A tryptophan sits among leucines and phenylalanines on the helices of this target, a 4'-phosphopantetheinyl transferase domain-containing protein from Rhodanobacteraceae. Beside that greasy patch run an arginine-rich loop and strands bearing polar and charged side chains.

The target sequence: MAFDVPPLPADEIHVWRLPWSTDASQAPPFLALLAGYAGPGAPEVLRGEHGKPHFGGSAGALGFSWSHSGDTALFAAGRGPIGFEVGVDVERVRPRARALELAARFFAPDETAWLSGLPPERVLAGFLALWTAKEAVLKAHGGGLSYGLHRAAFILGADGTPVPHAFDGDIAPAAGWQVQRLAMGEGLVAAVAWRGEPRKVRVFTIAL

The starting design, a 73-residue minibinder: MTEKDKKILRKILKLLLKDKDSKEAISIMNSFLKNKYGIKLSKDIVFLYVAFYFEGSEEDLYYAVGKIREMYQ

Predicted complex (target, then binder):
Amino acid sequence: MAFDVPPLPADEIHVWRLPWSTDASQAPPFLALLAGYAGPGAPEVLRGEHGKPHFGGSAGALGFSWSHSGDTALFAAGRGPIGFEVGVDVERVRPRARALELAARFFAPDETAWLSGLPPERVLAGFLALWTAKEAVLKAHGGGLSYGLHRAAFILGADGTPVPHAFDGDIAPAAGWQVQRLAMGEGLVAAVAWRGEPRKVRVFTIAL
Amino acid sequence: MTEKDKKILRKILKLLLKDKDSKEAISIMNSFLKNKYGIKLSKDIVFLYVAFYFEGSEEDLYYAVGKIREMYQ
């Protein structure tokens, strides 16, 4: 089943917010959205070395990513050069008792110091903003969590906007990345990331 | 998830309720991910996802597995 999707020009990123069920037997709507953007005759989805789904050949000009948390799912798509990649991540705001401990172990030292300096009531939101930005970049890169969350280091402004700051390895330089916080409603933190020029991010919502 | 899978997650739950740093729980989760889904991760990364999502319930473990699969599917 395919959704009727709007045109996706090269200067846009489309993000879809969808209901999500924890019942693993229910098919996610992601493949239906993907079919809408890929069109008739789309090739089979391939998996990279770390399992990231993508299209090969010229169809690889369509990048896509999805994420879920709680009852919410996000699907992101963009067109670009062959091999264009986009990443999206969403997390439900809920208690995370170990946030600072995990940051100390897995984030860059300056990020952990920044989090530790926040008022206690702001630490969780700051952590999730960094987490979702890092996840979005690593999803776009396709290296997964084994690549290292500390290698995608950010600065967060007072408004919570993640700014790529110090990226290491294949994802360097930080300046080559676009990372945007997504406003997905109360109780959610989300980000989308891609490498290349700034684009307009359009958000669509479906009740399925 | 099968009933066999749910029994494995309940064993992990019991261990984490006794000790949030249970190395046995992390080892069992790592083996589960490898055996069920073919996902090969270091114990540090398995720990990260379990510790991030686990706040005391079985559902938290389902979410952790789901998020790991999302990254590696």
């Amino acid at each position: 089943m395919a959704f009727d999707v709007p045109p996706l020009p090269a200067d846009e990123i489309h993000v879809w917010r969808l209901p999500w069920s924890t019942d693993a037997s229910q098919a996610p709507p992601f493949l239906a959205l993907l079919a809408g953007y890929a069109g008739p005759g789309a090739p089979e989805v391939l998996r990279g070395e770390h399992g990231k789904p993508h299209f090969g050949g010229s169809a690889g000009a369509l990048g896509f990513s999805w994420s879920h948390s709680g009852d919410t799912a996000l699907f992101a798509a963009g067109r670009g050069p062959i091999g264009f990649e986009v990443g999206v991540d969403v997390e439900r705001v809920r208690p995370r008792a170990r946030a600072l401990e995990l940051a100390a172990r897995f984030f860059a030292p300056d990020e952990t110091a920044w989090l530790s300096g926040l008022p206690p009531e702001r630490v969780l939101a700051g952590f999730l903003a960094l987490w979702t930005a890092k996840e979005a970049v690593l999803k776009a890169h396709g290296g997964g969590l084994s690549y290292g969350l500390h290698r995608a280091a950010f600065i967060l402004g007072a408004d919570g906007t993640p700014v790529p700051h110090a990226f290491d390895g294949d994802i360097a330089p930080a300046a080559g990345w676009q990372v945007q916080r997504l406003a997905m409603g109360e109780g959610l933190v989300a980000a989308v990331a891609w490498r290349g020029e700034p684009r307009k991010v359009r958000v669509f919502t479906i009740a399925l | 998830m099968t009933e066999k899978d749910k029994k494995i997650l309940r064993k992990i739950l019991k261990l984490l309720l006794k000790d949030k740093d249970s190395k046995e729980a992390i080892s069992i989760m790592n083996s589960f991910l490898k055996n069920k889904y073919g996902i090969k991760l270091s114990k540090d990364i398995v720990f990260l996802y379990v510790a991030f999502y686990f706040e005391g319930s079985e559902e938290d473990l389902y979410y952790a597995v789901g998020k790991i699969r999302e990254m590696y599917q």

Every structure and binding outcome here comes from computation, with no experiment behind it. Each mutant is made from the best design so far, the incumbent, and compared with it. Changes are always to the binder, whose third and fourth helices supply most of the contacts.

Assume Glu55 to Asp and Glu70 to Asp are introduced. Is binding predicted to drop?

Result: No, it is predicted to stay level. In the loop after helix 3, Asp55 loses a hydrogen bond to the target's Ala97 backbone. On helix 4, Asp70 gives up hydrogen bonds to the target's Ser67 and His68 and a salt bridge with Lys139. Those bonds appear dispensable.

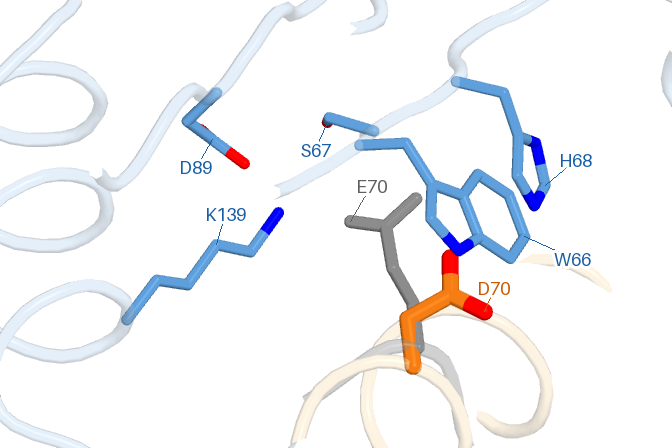
Glu70 to Asp near the target's Ser67, His68 and Lys139, with the old side chain gray, the new one orange and target residues blue. In every panel, a dashed line is a polar contact in that particular model; the text goes by what most predictions agree on, which may be fewer bonds.

What is the expected outcome of Glu55 to Lys with Glu70 to Asn?

Result: Probably unchanged binding. Lys55 only grazes the target's loop, while neutral Asn70 hydrogen-bonds to the target's Lys139 and Trp66 backbone. Position 70 seems able to manage without a negative charge.

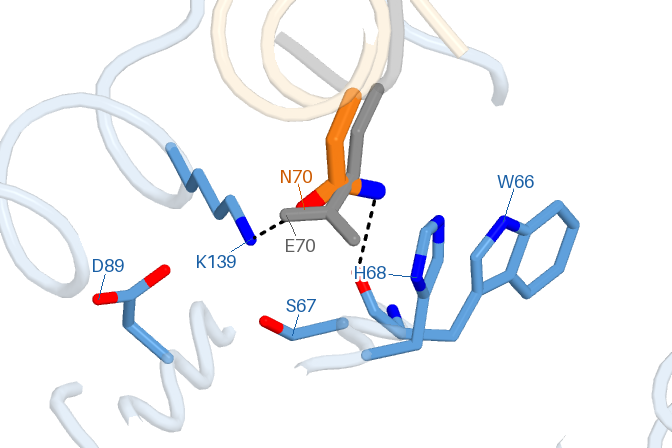
Glu70 to Asn, with the target's Trp66, Ser67 and Lys139.

Are Lys67 to Phe and Glu70 to Ile bad news for binding?

Result: Yes, very bad news in the prediction. The binder's Lys67, on helix 4, forms salt bridges with the target's Asp89 and Glu91 and hydrogen bonds with Ser67 and nearby backbone. Phe67 can make none of these, and Ile70 merely rests against the target's His68. Two hydrophobic side chains probably leave this polar patch unsatisfied.

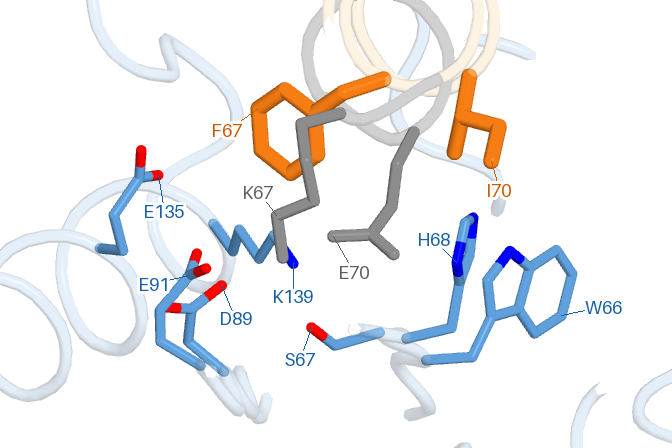
Lys67 to Phe and Glu70 to Ile, with the target's His68, Asp89, Glu91 and Lys139.

Is the mutant with Asp21 to Trp and Phe47 to Glu a stronger binder?

Result: No, it is predicted to be far weaker. Trp21, in a loop, trades a salt bridge with the target's Arg98 for packing on Glu101 and Arg105. On helix 3, Glu47 pairs with the target's Arg105 but loses the ring's packing on Arg98, Arg105 and Phe106. A new salt bridge may be poor payment for that cover, though either change could be responsible.

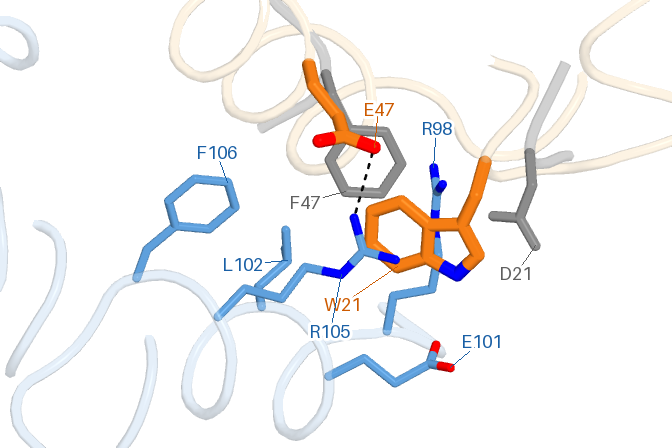
Asp21 to Trp and Phe47 to Glu, with the target's Arg98, Glu101, Arg105 and Phe106.

Suppose Glu55 becomes Tyr and Glu70 becomes Lys. Is binding predicted to fall?

Result: Yes, it is predicted to fall. Tyr55 finds contacts with the target's Arg94 and Arg96, but Lys70 leaves its polar partners for the target's Trp20. The binder's Lys67 also loses its bonds to the target's Ser67 and Asp89. A positive charge near the target's Lys139 may unsettle this network, although Tyr55 cannot be cleared.

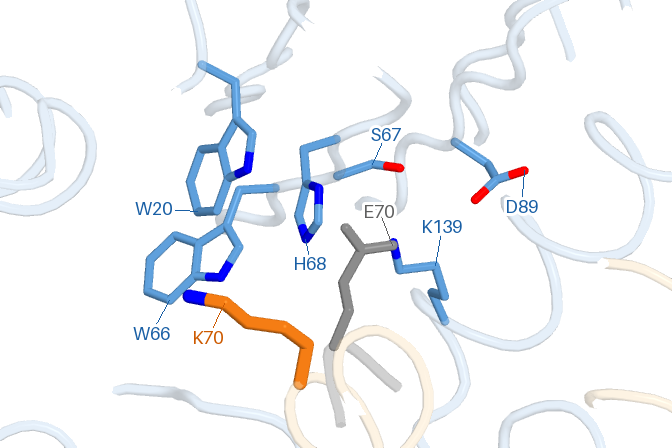
Glu70 to Lys, with the target's Trp20, Ser67, Asp89 and Lys139.

What should we expect from Phe47 to Gln with Leu48 to Val?

Result: Probably diminished binding. Gln47 hardly reaches the target's Arg105 and leaves Phe106. Its neighbour Val48 still meets the target's Phe106 and Trp131, but exchanges Leu102 for Leu145. Together they likely put too little hydrophobic bulk against the greasy patch.

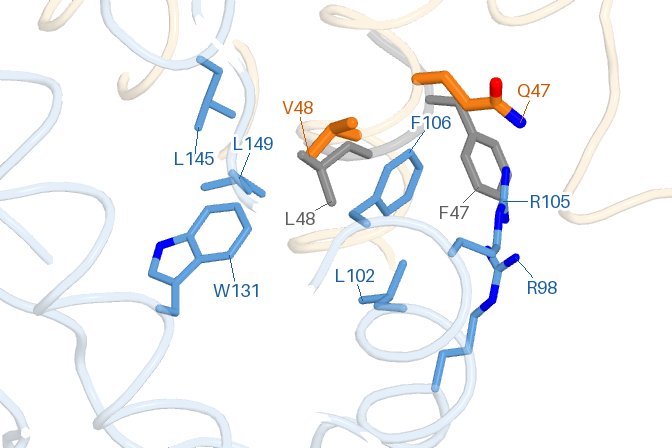
Phe47 to Gln and Leu48 to Val, with the target's Leu102, Arg105, Phe106 and Trp131.

Do Phe52 to Leu and Met71 to Phe spell trouble for binding?

Result: No, the prediction is good news, and this mutant becomes the incumbent. Leu52, on helix 3, keeps the target's Arg96, Leu102, Phe127 and Trp131 while releasing Glu91 and Leu128. On helix 4, Phe71 retains the target's Lys139 and Leu145 and adds Glu135 and Leu138. An easier fit at 52 or broader packing at 71 could explain the gain.

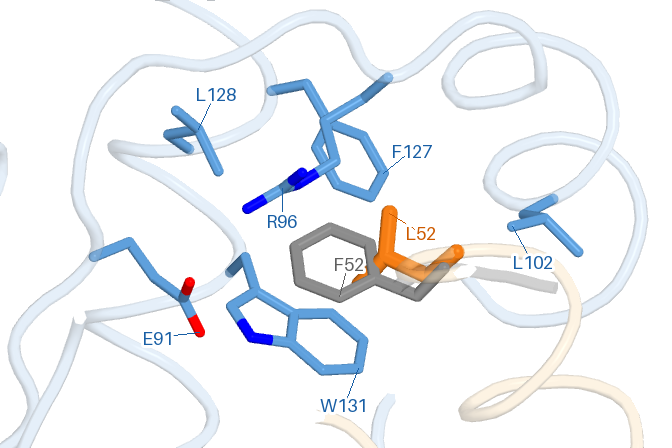
Phe52 to Leu, with the target's Arg96, Leu102, Phe127 and Trp131.

Do Leu52 to Met and Tyr63 to Glu make a stronger binder?

Result: Yes, it is predicted to be stronger, and both changes are carried forward. Met52 stays against the target's Arg96, Phe127 and Trp131, losing Leu102. On helix 4, Tyr63 only brushes the target, whereas Glu63 forms salt bridges with its Arg92 and Arg94. That pairing plausibly outweighs the like charge of the target's nearby Glu91, though Met52 may contribute too.

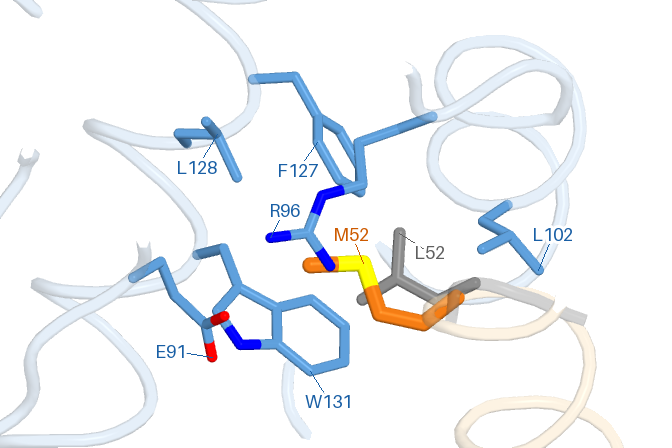
Leu52 to Met, with the target's Arg96, Leu102, Phe127 and Trp131.

Assume Lys20 changes to Arg and Asp60 to Gln. Is binding predicted to drop?

Result: No, it is predicted to hold steady. Arg20, in a loop, keeps the backbone hydrogen bond to the target's Arg98. Gln60, on helix 4, loses a salt bridge with the target's Arg94, perhaps cheaply because the binder's Glu63 also pairs with that arginine.

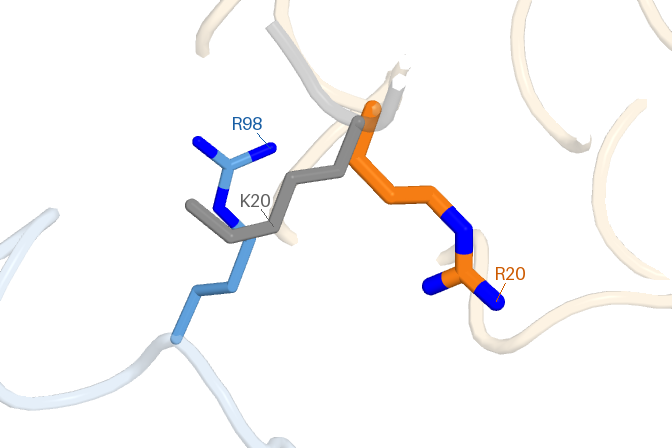
Lys20 to Arg beside the target's Arg98.

What is the expected outcome of Met52 to Tyr with Phe71 to Tyr?

Result: Probably weaker binding. Tyr52 reaches more of the target, including Leu102 and Leu128, and hydrogen-bonds to Glu91. Tyr71 keeps the ring's packing and adds a hydrogen bond to the target's Glu135. The contacts alone do not explain the loss, though burying hydroxyl groups may cost more than the new bonds repay.

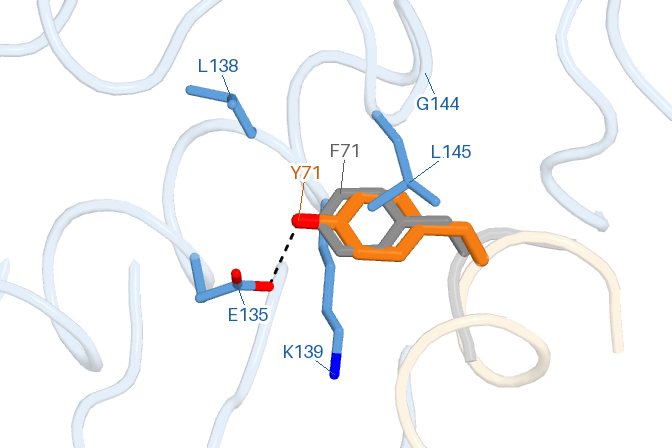
Phe71 to Tyr, with the target's Glu135, Leu138, Lys139 and Leu145.

Would Lys4 to Glu and Glu55 to Gly be bad news for binding?

Result: No, the prediction is neither good nor bad. Position 4, on helix 1, has no lasting target contact with either side chain. Gly55 lets go of the target's Pro95, Arg96 and Ala97, which suggests that Glu55 contributes little.

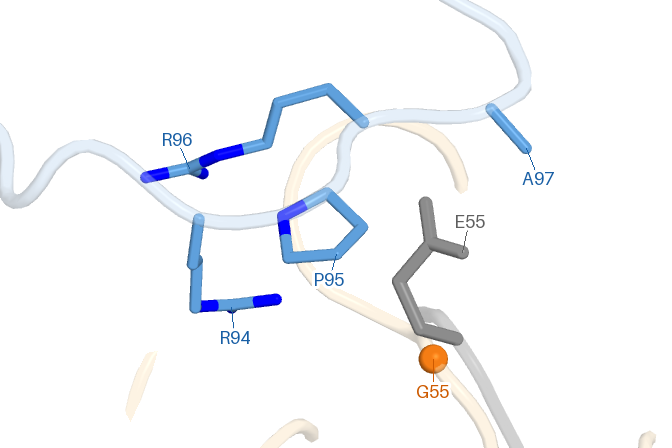
Glu55 to Gly, with the target's Pro95, Arg96 and Ala97.

Is the mutant with Leu48 to Asn and Glu55 to Met a stronger binder?

Result: No, it is modelled as weaker. Asn48 loses the target's Leu102 and sets a polar amide against Phe106 and Trp131. Met55 lies on the target's Pro95 and Ala97. Since position 55 tolerates even glycine, Asn48 is the likelier cause.

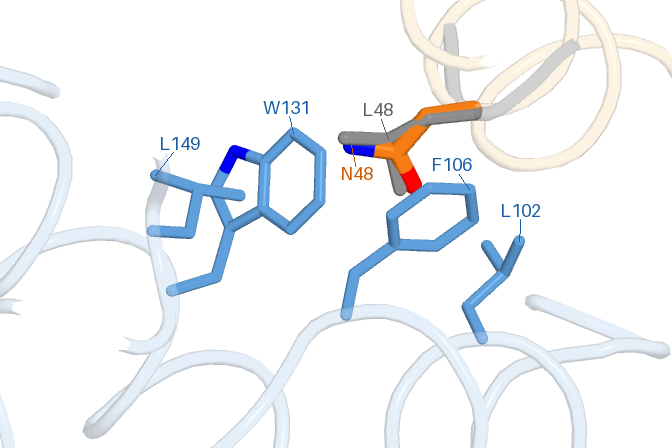
Leu48 to Asn, with the target's Leu102, Phe106 and Trp131.

Suppose Asp44 becomes Glu and Glu55 becomes Asp. Is binding predicted to fall?

Result: No, it is predicted to stay about the same. On helix 3, Glu44 preserves both the salt bridge with the target's Arg105 and the packing on Phe106, so either acid seems to serve. Asp55 only skims the target's Arg94.

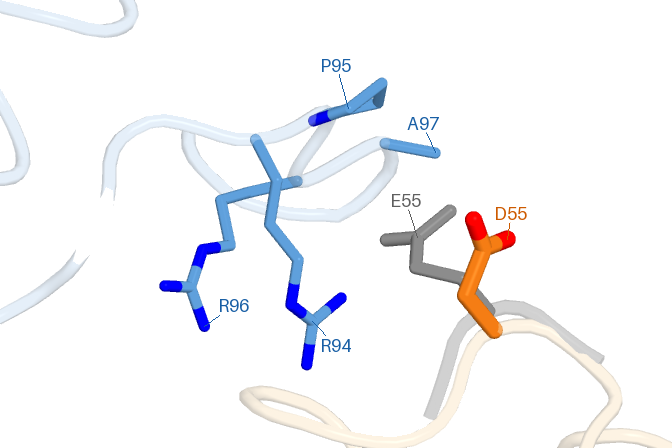
Glu55 to Asp, with the target's Arg94, Pro95, Arg96 and Ala97.

What should we expect from Glu55 to Asp with Phe71 to Asp?

Result: Probably little difference in binding. Asp55 again makes scant contact. Asp71 abandons the ring's broad packing and sits near the target's negative Glu135, while the binder's Tyr49 loses its hold on the target's Trp131 and Glu135. A new salt bridge from Asp71 to the target's Lys139 may compensate, so a ring at 71 looks optional.

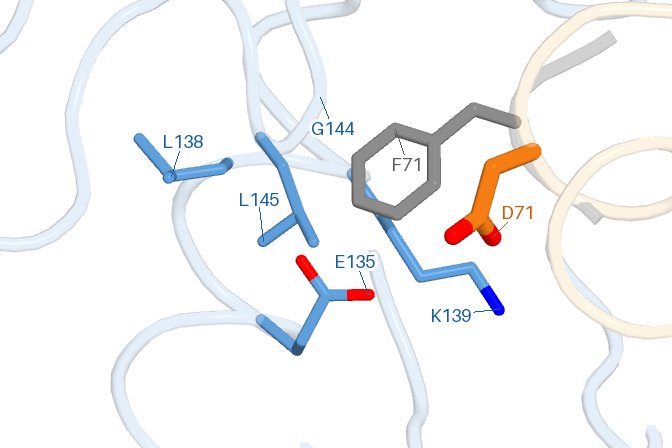
Phe71 to Asp, with the target's Glu135, Leu138, Lys139 and Leu145.

Are Phe47 to Trp and Glu55 to Gln bad news for binding?

Result: No, they are predicted to be neutral. Trp47 still covers the target's Arg105 and Phe106, exchanging Arg98 for Glu101 and Leu102. Gln55 hydrogen-bonds to the target's Pro95 backbone. There appears to be room for a larger ring at 47, but no reward.

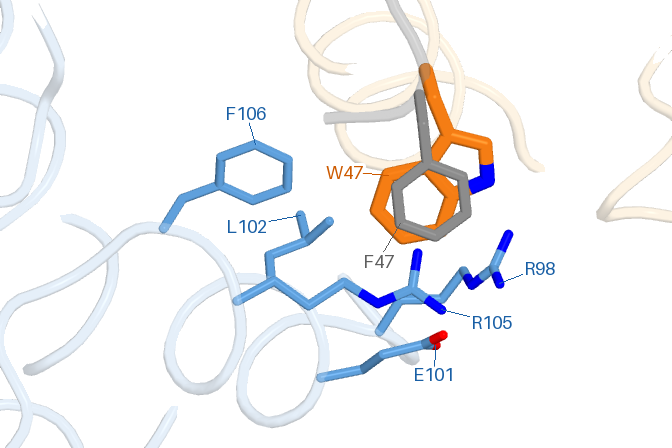
Phe47 to Trp, with the target's Glu101, Leu102, Arg105 and Phe106.

Do Asp44 to Glu and Phe47 to Tyr make a stronger binder?

Result: No, it is expected to bind about as well. Glu44 keeps the salt bridge with the target's Arg105. Tyr47 packs on the target's Arg105 and Phe106 and adds hydrogen bonds to Arg98 and Glu101, which perhaps only replace bonds to water.

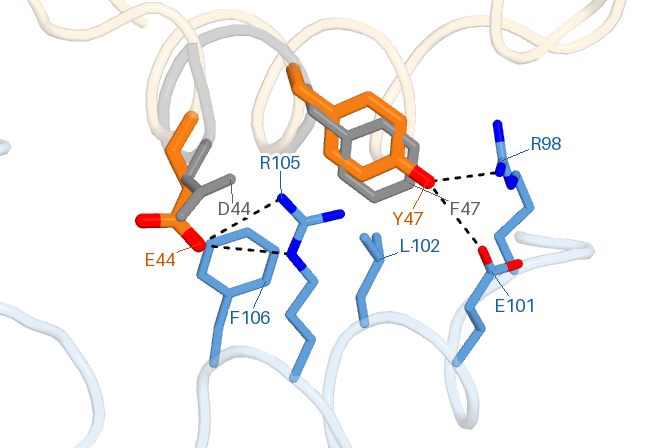
Asp44 to Glu and Phe47 to Tyr, with the target's Arg98, Glu101, Arg105 and Phe106.

Assume Phe47 to Met and Glu55 to Asn are introduced. Is binding predicted to drop?

Result: No, it is predicted to stay level. Met47 loses the target's Arg98 but holds Arg105 and Phe106, while Asn55 just grazes Arg94. Nonpolar bulk seems to matter more at 47 than aromatic character.

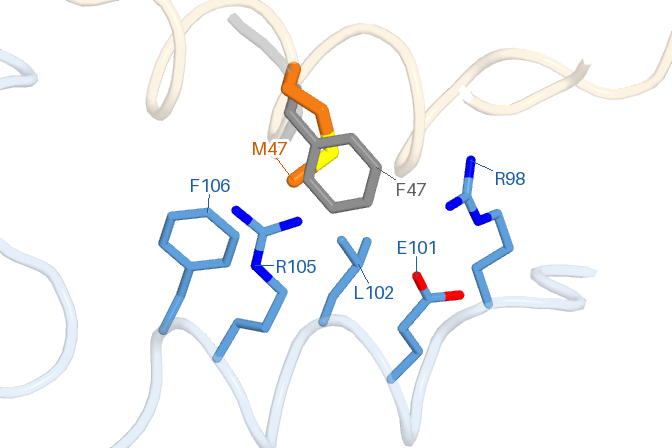
Phe47 to Met, with the target's Arg98, Arg105 and Phe106.

What is the expected outcome of Tyr72 to Val with Gln73 to His?

Result: Probably unchanged binding. At the binder's C-terminus, Val72 shifts its packing from the target's His50 to Gly51, and His73 rests on Trp66 as the glutamine does. Their backbone hydrogen bonds to the target's Arg47 and Trp66 persist, which may be why the side chains matter little.

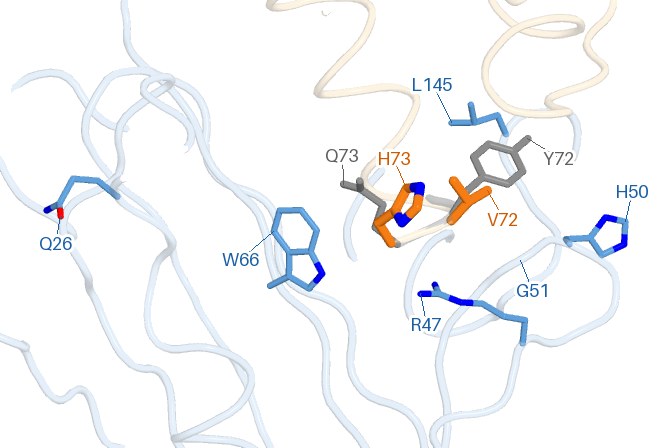
Tyr72 to Val and Gln73 to His, with the target's Arg47, His50, Gly51 and Trp66.

The best design overall is the mutant that introduces Met52 and Glu63. It differs from the start by Phe52 to Met, Tyr63 to Glu and Met71 to Phe, and is predicted to bind far better, with a confidently modelled interface.

Its sequence: MTEKDKKILRKILKLLLKDKDSKEAISIMNSFLKNKYGIKLSKDIVFLYVAMYFEGSEEDLYEAVGKIREFYQ

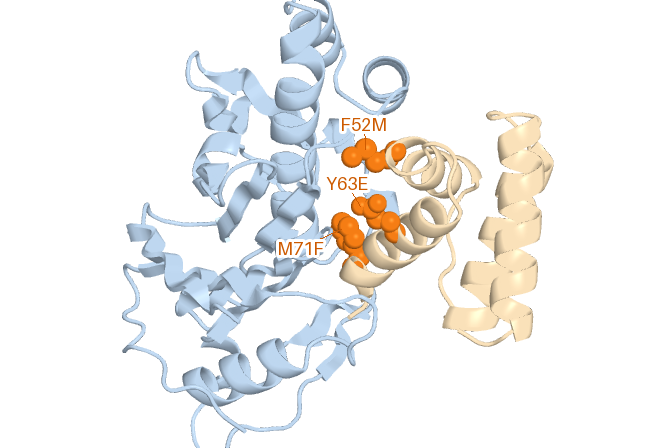
The final complex, with the target pale blue, the binder pale orange and side chains that differ from the start as orange spheres.

For this target, the predictions favor a hydrophobic face on the binder's helix 3, bordered by matched charges. That means Phe, Tyr, Trp or Met at 47 over the target's Arg105 and Phe106, Leu at 48 against Leu102, Phe106 and Trp131, and Met or Leu at 52 beside Phe127 and Trp131. The binder's Tyr49 and Tyr53, never varied, add hydrogen bonds to the target's Glu135 and Glu91.

Around that core, the favored pattern is Lys at 67 for the target's Asp89 and Glu91, Glu at 63 for its Arg92 and Arg94, and an acid or Asn at 70. The best design has Phe at 71, though Asp is tolerated, and positions 55, 72 and 73 look permissive.

Changes come in pairs, so individual blame remains an inference. Still, the predictions argue against polar side chains such as Glu or Gln at 47, Val or Asn at 48, hydrophobic residues at 67 and 70 together, Lys at 70, and tyrosines at both 52 and 71.